Q: The target is Regulator of competence-specific genes, from Pseudomonadota.

Target sequence: MPLRRPPVPSTTPRATGEPALAALPGLGPKSQAMLAAAGIPDLTTLRRLGSVAAYARVKRSDPRASLNLLWGLEAALTGLPWQTVAREHRTSLLLALDALEEFGAPKTPRR

Starting nanobody, numbered sequentially along the chain: EVQLVESGGGLVQPGGSLRLSCAASGFTFSDENMYWVRQAPGKGLEWVSEIKKGSGATKYADSVEGRFTISRDNAKNTLYLQMNSLRPEDTAVYYCAKLEYRSIGYVHPFLSRGQGTLVTVSS

Predicted complex (target, then binder):
């Protein structure tokens, strides 16, 4: 009867003792790569920016980023399911995104 | 404490008009972009209109542009929505809103809004 496997050392890197971005609810390896390419390598940086500013930065560096990333970023920060974010927080997030991009003119939520 | 109190809703026939008011207090009204949002029965919150601080520039959702007019009176801390050519699909609870940001370990945007005022467009 096999009773035990030998202990496996943890190989999950943590920049500040925090989880990797891809391990957060709402995010995955693709989101982590897009975030890293935009200069957002870890949760500490993501918390400092917030979901809206982080999304705006990613969108500028990768125009293929969709609003699913915005929902995922807010989900990762709040602990809510991304479906809940997309359904119930959509309007506040899109208005905040529009306000952030304001240099004299508002932008549509689907820009 | 931010306070927003909407009024002026009611029952109106298609093609009719209503003017909504929103009394604001607990913040410097003239320093804020202001919004109207609405929630139709069984639906999510929908953005309707925006009026900017400073310039007073306005913007409208496609579904209401040309029919609705947002305005503000900074001296009275009051936001308005003139609604003309009302249609049954405009039936909703209408909310006056402003963006707020809460720092709870990260920056979290949300809309402060009042209890809303019901607009029913029906024959």
């Amino acid at each position: 009867m096999p009773l035990r496997r030998p202990p496996v050392p943890s190989t999950t890197p943590r920049a500040t003792g925090e989880p990797a971005l891809a391990a957060l609810p709402g995010l995955g390896p693709k989101s982590q790569a897009m975030l890293a390419a935009a200069g957002i390598p870890d949760l500490t940086t993501l918390r400092r920016l917030g979901s809206v500013a982080a999304y705006a930065r990613v969108k500028r560096s990768d125009p293929r980023a969709s609003l699913n990333l915005l929902w995922g970023l807010e989900a990762a920060l709040t602990g809510l399911p991304w479906q809940t974010v997309a359904r119930e927080h959509r309007t506040s997030l899109l208005l905040a995104l529009d306000a952030l991009e304001e240099f004299g003119a508002p932008k549509t939520p689907r820009r | 404490e931010v306070q927003l109190v909407e009024s002026g809703g009611g029952l109106v026939q298609p093609g009719g008009s209503l003017r909504l008011s929103c009394a604001a207090s607990g913040f410097t009204f003239s320093d804020e972009n202001m919004y109207w949002v609405r929630q139709a029965p069984g639906k999510g919150l929908e953005w309707v209109s925006e009026i900017k601080k400073g310039s007073g520039a306005t913007k409208y959702a496609d579904s209401v542009e040309g029919r609705f007019t947002i305005s503000r009176d900074n001296a009275k801390n009051t936001l308005y929505l003139q609604m003309n050519s009302l249609r049954p699909e405009d039936t909703a609870v209408y909310y006056c809103a402003k963006l707020e940001y809460r720092s709870i370990g990260y920056v979290h945007p949300f809309l402060s809004r009042g209890q809303g005022t019901l607009v029913t467009v029906s024959s």

A: All structures and outcomes here are computed predictions, untested by experiment.

Q: With Leu111Phe, does the binder become less sticky toward the target?

A: Yes, it is predicted to be far less sticky. Leu111, in the binder's CDR3, rests against Ser92 and Leu95 on a target helix. With phenylalanine, the binder has no reliable placement, perhaps because a rigid ring fits poorly where the branched leucine sits. The starting design remains the parent, the design that receives the next edit.

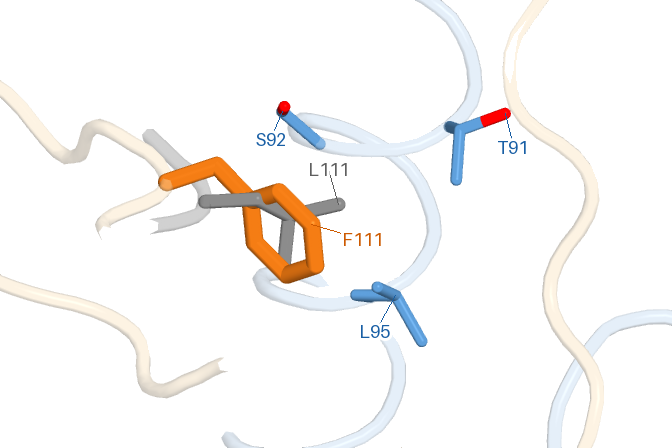
Leu111Phe beside target Thr91, Ser92 and Leu95, with the old side chain gray, the new one orange and target residues blue. Here and below, any dashes link polar atoms that lie close in one sampled model; the text follows the consensus of the predictions, so the two can differ.

Q: Does the binder bind the target better with Leu111Trp?

A: No, predicted binding is far worse. Tryptophan puts an even larger ring where leucine meets target Ser92 and Leu95, and again no dependable complex emerges. Together, these mutants suggest limited room against the helix. Leu111 stays.

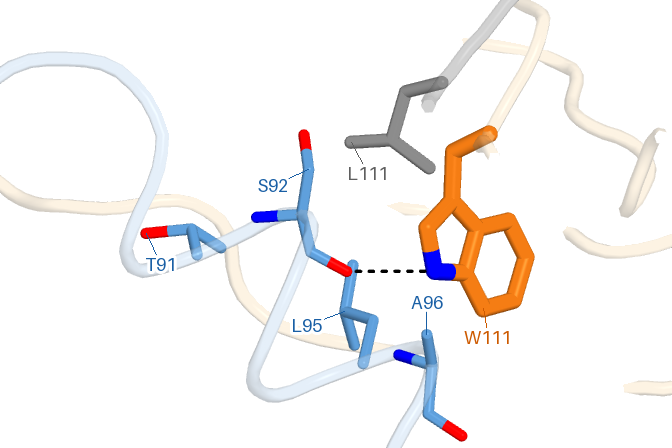
Leu111Trp with target Thr91, Ser92, Leu95 and Ala96.

Q: Does His108Pro tend to improve or spoil binding?

A: It tends to spoil predicted binding, so the parent stands. His108 in CDR3 hydrogen-bonds to target Glu74, which proline's side chain cannot do. Proline lies against target Thr78 instead, and the binder shifts. Binder Tyr106 gains contacts with target Gly50 and Glu74, and binder Pro109 a backbone hydrogen bond with target Ser92, but binder Leu99 leaves target Leu95. The gains apparently fail to cover the losses.

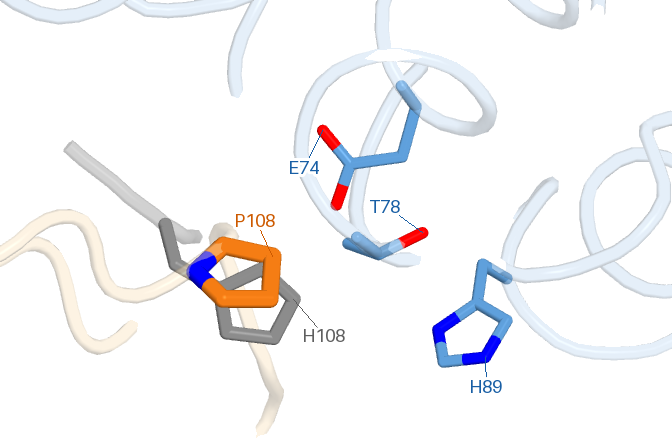
His108Pro with target Glu74, Thr78 and His89.

Q: Would the Lys59Phe mutant be preferred over the parent for engaging the target?

A: No, neither is predicted to bind better. Lys59 in CDR2 only grazes target Asp98. Phenylalanine leans on target Lys107, while binder Lys52 loses its packing against target Glu102. It looks like an even trade, and the edit is dropped.

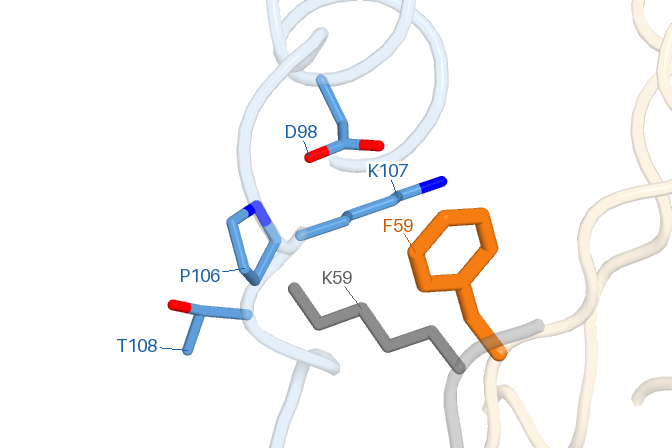
Lys59Phe with target Asp98, Pro106, Lys107 and Thr108.

Q: Before I put Lys52Trp on the order sheet, does it hurt binding?

A: No, it is essentially neutral in the prediction. Lys52 in CDR2 both lies against target Glu102 and forms a salt bridge with it. Tryptophan keeps the packing without the charge pairing, so its broad surface may compensate. The parent keeps lysine.

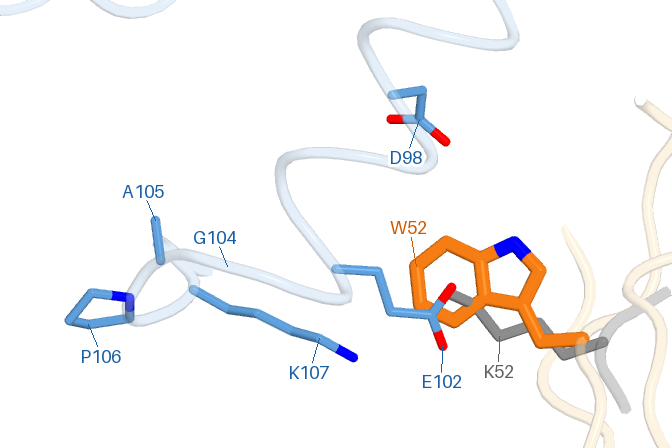
Lys52Trp near target Asp98, Glu102 and Pro106.

Q: Does Glu32Asp+Tyr101Arg+His108Tyr improve complementarity at the interface?

A: No, modelled binding worsens. Position 32 in CDR1 has no lasting target contact with either residue. In CDR3, Arg101 loses tyrosine's faint touch on target Ala96 and Ala99, and Tyr108 merely brushes target Glu74, where histidine makes a hydrogen bond. The binder shifts, its Val107 gaining a backbone hydrogen bond with target Arg47 and its Lys52 losing packing against target Glu102. No single edit can be blamed, and none is kept.

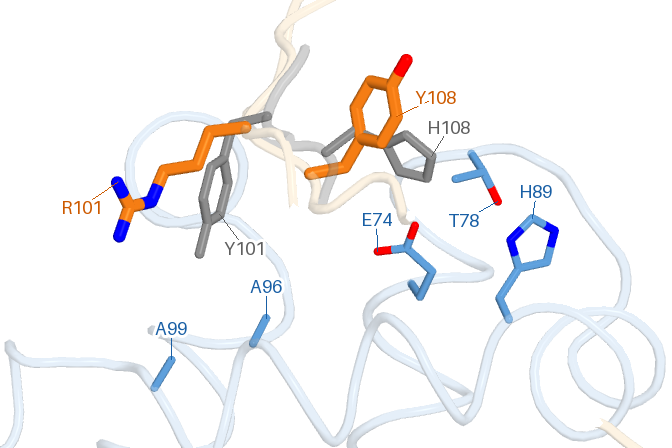
His108Tyr and Tyr101Arg with target Glu74, Thr78, His89, Ala96 and Ala99.

Q: With Pro109Val, does the binder become less sticky?

A: No, it is predicted to become stickier. Pro109 in CDR3 touches target Leu93 and Ala96, and valine retains only Ala96. However, nearby binder Val107 now makes a backbone-to-backbone hydrogen bond with target Arg47 and settles against target Leu49. Proline restricts the backbone, so replacing it plausibly lets the loop fit more closely. This mutant becomes the parent.

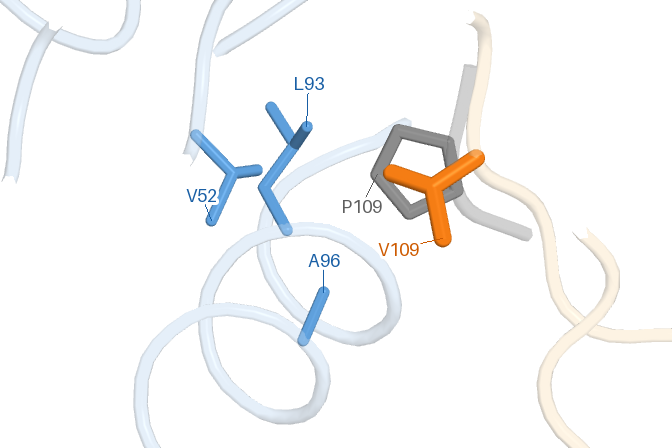
Pro109Val with target Val52, Leu93 and Ala96.

Q: Does the binder bind better with Lys53Arg?

A: No, predicted binding is about the same. Lys53 in CDR2 has no stable partner, whereas arginine reaches target Phe103. Arginine's flat charged end generally suits an aromatic ring, but the contact brings no clear benefit here, and the parent is unchanged.

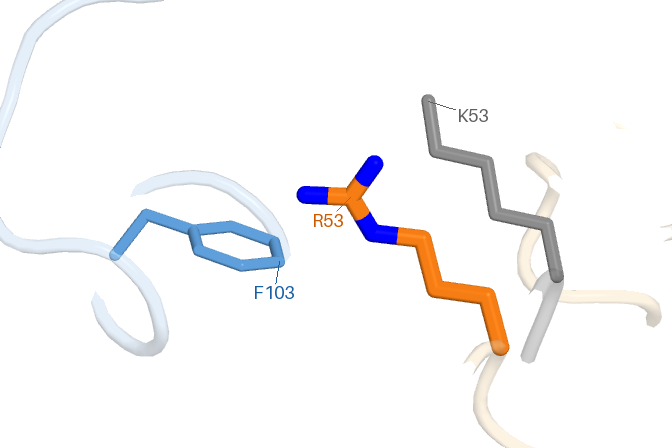
Lys53Arg beside target Phe103.

Q: Does Tyr35Met+Lys59Tyr+Val107Glu tend to improve or spoil binding?

A: It is predicted to spoil it badly. In the parent, Tyr35 in CDR1 rests on target Leu95, Lys59 now forms a salt bridge with target Asp98, and Val107 engages target Arg47 and Leu49. The mutant has no trustworthy bound arrangement. Losing the salt bridge or putting a charge beside a leucine could each be costly, but the effects cannot be separated. All are discarded.

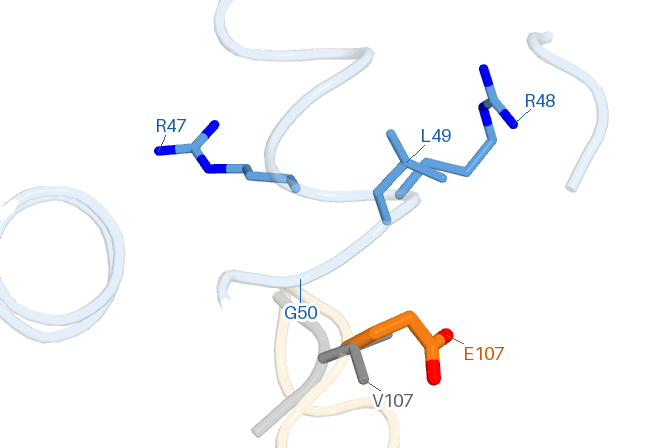
Val107Glu with target Arg47, Arg48, Leu49 and Gly50.

Q: Would Gly105Ser be preferred over the parent?

A: No, the parent is expected to bind better and is retained. Glycine and serine at this CDR3 position both just skim target Arg47, but neighboring binder Tyr106 loses contact with target Thr78. Glycine may permit a backbone shape that seats that tyrosine.

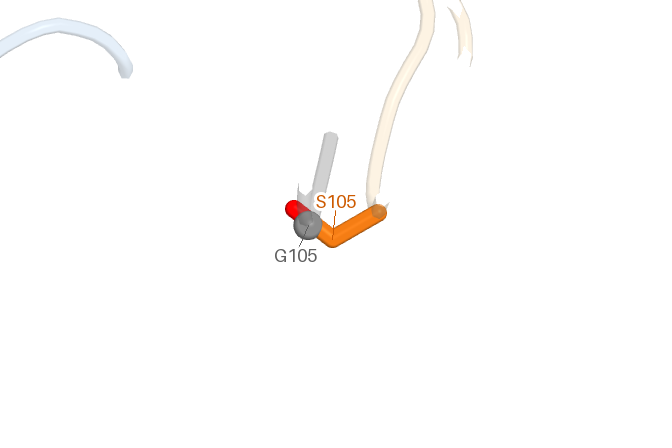
Gly105Ser, with no target residue close enough to be drawn.

Q: Before I order Tyr35Phe+Val109Leu+Leu111Asp, does it hurt binding?

A: Yes, predicted binding suffers greatly. The original residues all meet one target helix: Tyr35 at Leu95, Val109 at Ala96, and Leu111 at Ser92 and Leu95. The mutant cannot be placed with confidence. Burying aspartate's charge against target Leu95 is a plausible cause, though the other edits may contribute. The parent stays.

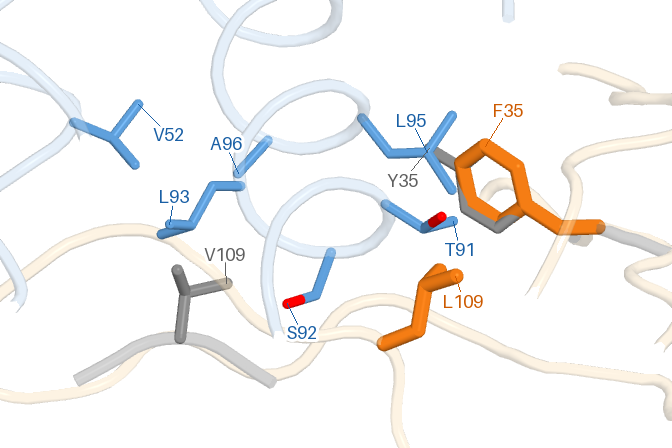
Val109Leu and Tyr35Phe laid onto the parent's pose, near target Leu93, Leu95 and Ala96.

Q: Does Ser103Phe improve complementarity with the target?

A: Yes, computed binding improves greatly, and this mutant becomes the parent. Ser103 in CDR3 has no consistent target contact. Phenylalanine only grazes target Arg47, while binder Val107 gains packing against target Gly50. These small changes do not explain so large a gain, though the ring might help shape the loop.

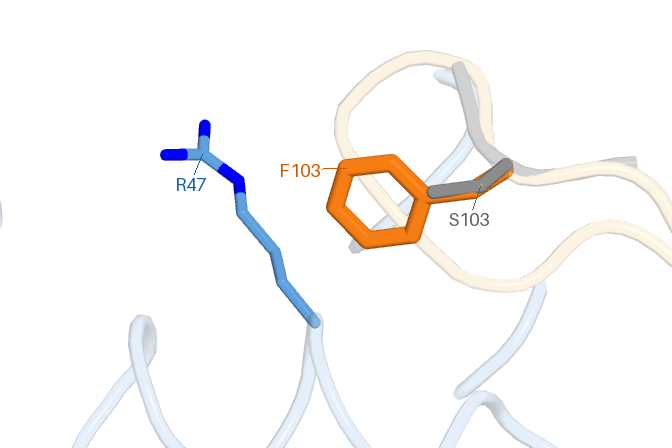
Binder Ser103Phe beside target Arg47.

Q: With His108Tyr alone, does the binder become less sticky?

A: No, it is predicted to be about equally sticky. In this parent, His108 has only a glancing contact with target Glu74, and tyrosine lightly touches target Glu74, Thr78 and His89. With the earlier hydrogen bond already absent, there may be little to lose. Histidine stays.

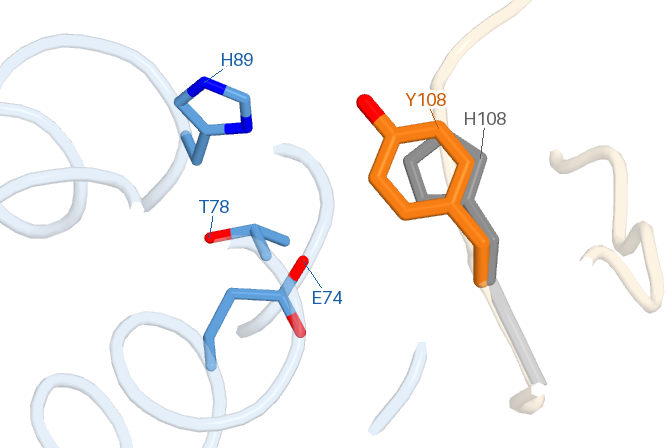
His108Tyr with target Glu74, Thr78 and His89.

Q: Does the binder bind better with Tyr35Asp+Lys53Arg+Val107Leu?

A: Yes, predicted binding is better, and all three edits enter the parent. Asp35 still touches target Leu95, and Arg53 reaches target Phe103. Leu107 keeps the backbone bond with target Arg47 and the packing against Leu49, but not Gly50. Binder Leu99 and Leu111 gain contact with target Ser92 and Thr91, respectively, while framework Leu45 loses its backbone hydrogen bond with that threonine. Lys53Arg alone is neutral in an earlier parent, so the benefit may come from the other edits or the combination.

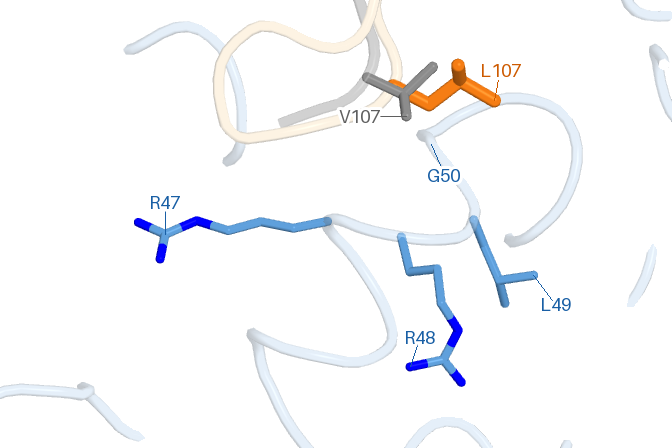
Val107Leu with target Arg47, Arg48, Leu49 and Gly50.

Q: Does Tyr106Ile tend to improve or spoil binding?

A: It spoils predicted binding severely. Tyr106 in CDR3 spans target Arg47, Leu77 and Thr78, and the shorter isoleucine misses Thr78. Binder Leu107 also loses its backbone bond with target Arg47 and its contact with Leu49. The ring seems to hold this stretch of loop in place, and it stays.

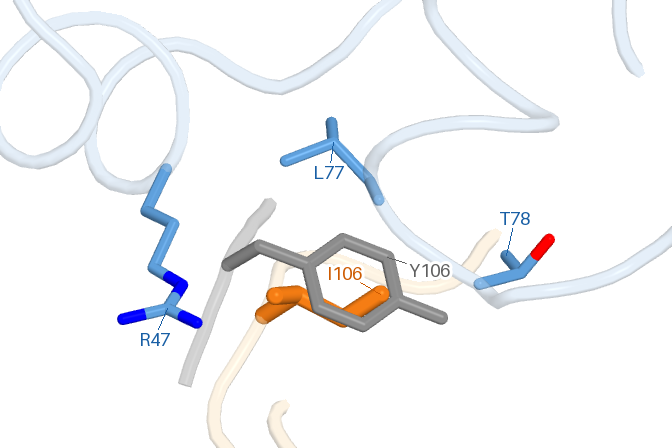
Tyr106Ile with target Arg47, Leu77 and Thr78.

Q: Would Tyr101Lys+Tyr106Phe+Leu111Phe be preferred over the parent?

A: No, the parent is predicted to bind far better and is kept. Its Tyr101 lies against target Pro106, its Tyr106 against target Arg47, Leu77 and Thr78, and its Leu111 against target Thr91, Ser92 and Leu95. The mutant's placement is too uncertain to assign contacts. Leu111Phe alone is very damaging in the starting design and might suffice here, so this says little about the other edits.

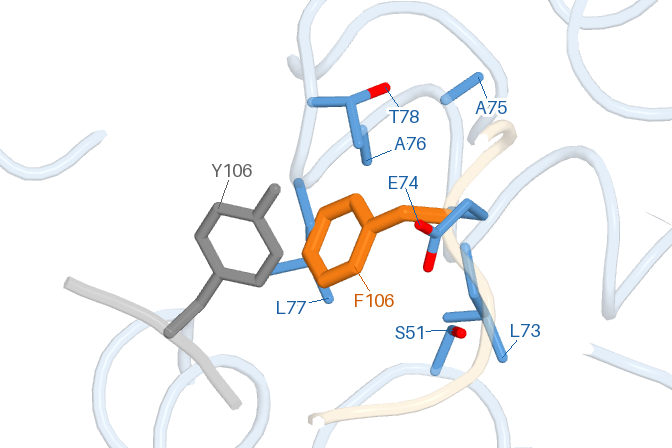
Tyr106Phe laid onto the parent's pose, near target Glu74, Leu77 and Thr78.

Q: Before I put Arg53Pro+Tyr106Pro+Val109Ser on the order sheet, does it hurt binding?

A: Yes, binding is expected to suffer greatly, and the edits are dropped. They replace the side chains that meet target Phe103, the patch around target Leu77, and target Ala96, and no credible complex results. Prolines could distort both loops, and serine offers less nonpolar surface than valine, but each edit's share is unknown.

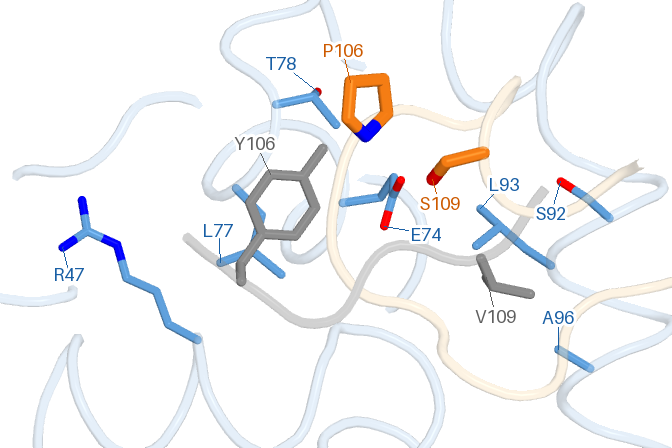
Tyr106Pro and Val109Ser laid onto the parent's pose, near target Arg47, Leu77, Thr78 and Ala96.

Q: Which design is best overall?

A: The one carrying Tyr35Asp+Lys53Arg+Ser103Phe+Val107Leu+Pro109Val. It is predicted to bind far better than the start, with a confidently modelled interface.

Final sequence: EVQLVESGGGLVQPGGSLRLSCAASGFTFSDENMDWVRQAPGKGLEWVSEIKRGSGATKYADSVEGRFTISRDNAKNTLYLQMNSLRPEDTAVYYCAKLEYRFIGYLHVFLSRGQGTLVTVSS

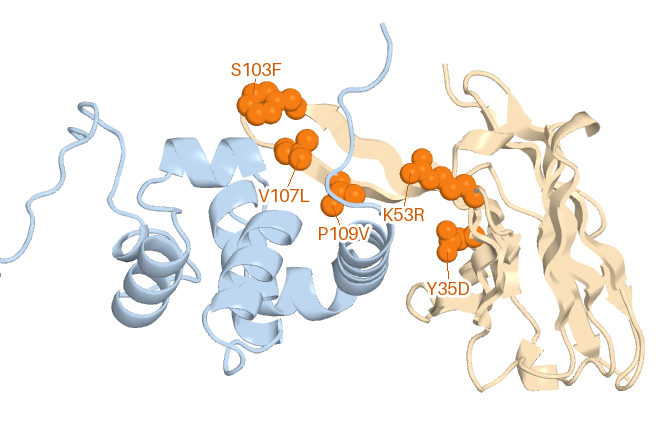
The final complex, with the target pale blue, the binder pale orange and side chains that differ from the start as orange spheres.

Q: What does this target want from a binder?

A: The predictions favor aliphatic side chains against the target helix from Thr91 to Ala96, supplied by binder Leu99, Val109 and Leu111. Framework Trp47 also covers target Leu95, as does binder position 35, which need not be aromatic. At the patch formed by target Arg47, Leu49, Leu77 and Thr78, they favor binder Tyr106 beside a valine or leucine at 107 whose backbone bonds to Arg47. Glycine at binder 105 and phenylalanine at binder 103 are preferred too, possibly for loop shape.

In CDR2, Lys52 and Lys59 pair with the acidic surface at target Asp98 and Glu102, though each tolerates an aromatic replacement in the starting design. The predictions argue against phenylalanine or tryptophan at binder 111, isoleucine at 106, serine at 105, and proline at 108 or 109. Acidic residues at 107 and 111 also look risky, although that evidence comes only from combined edits.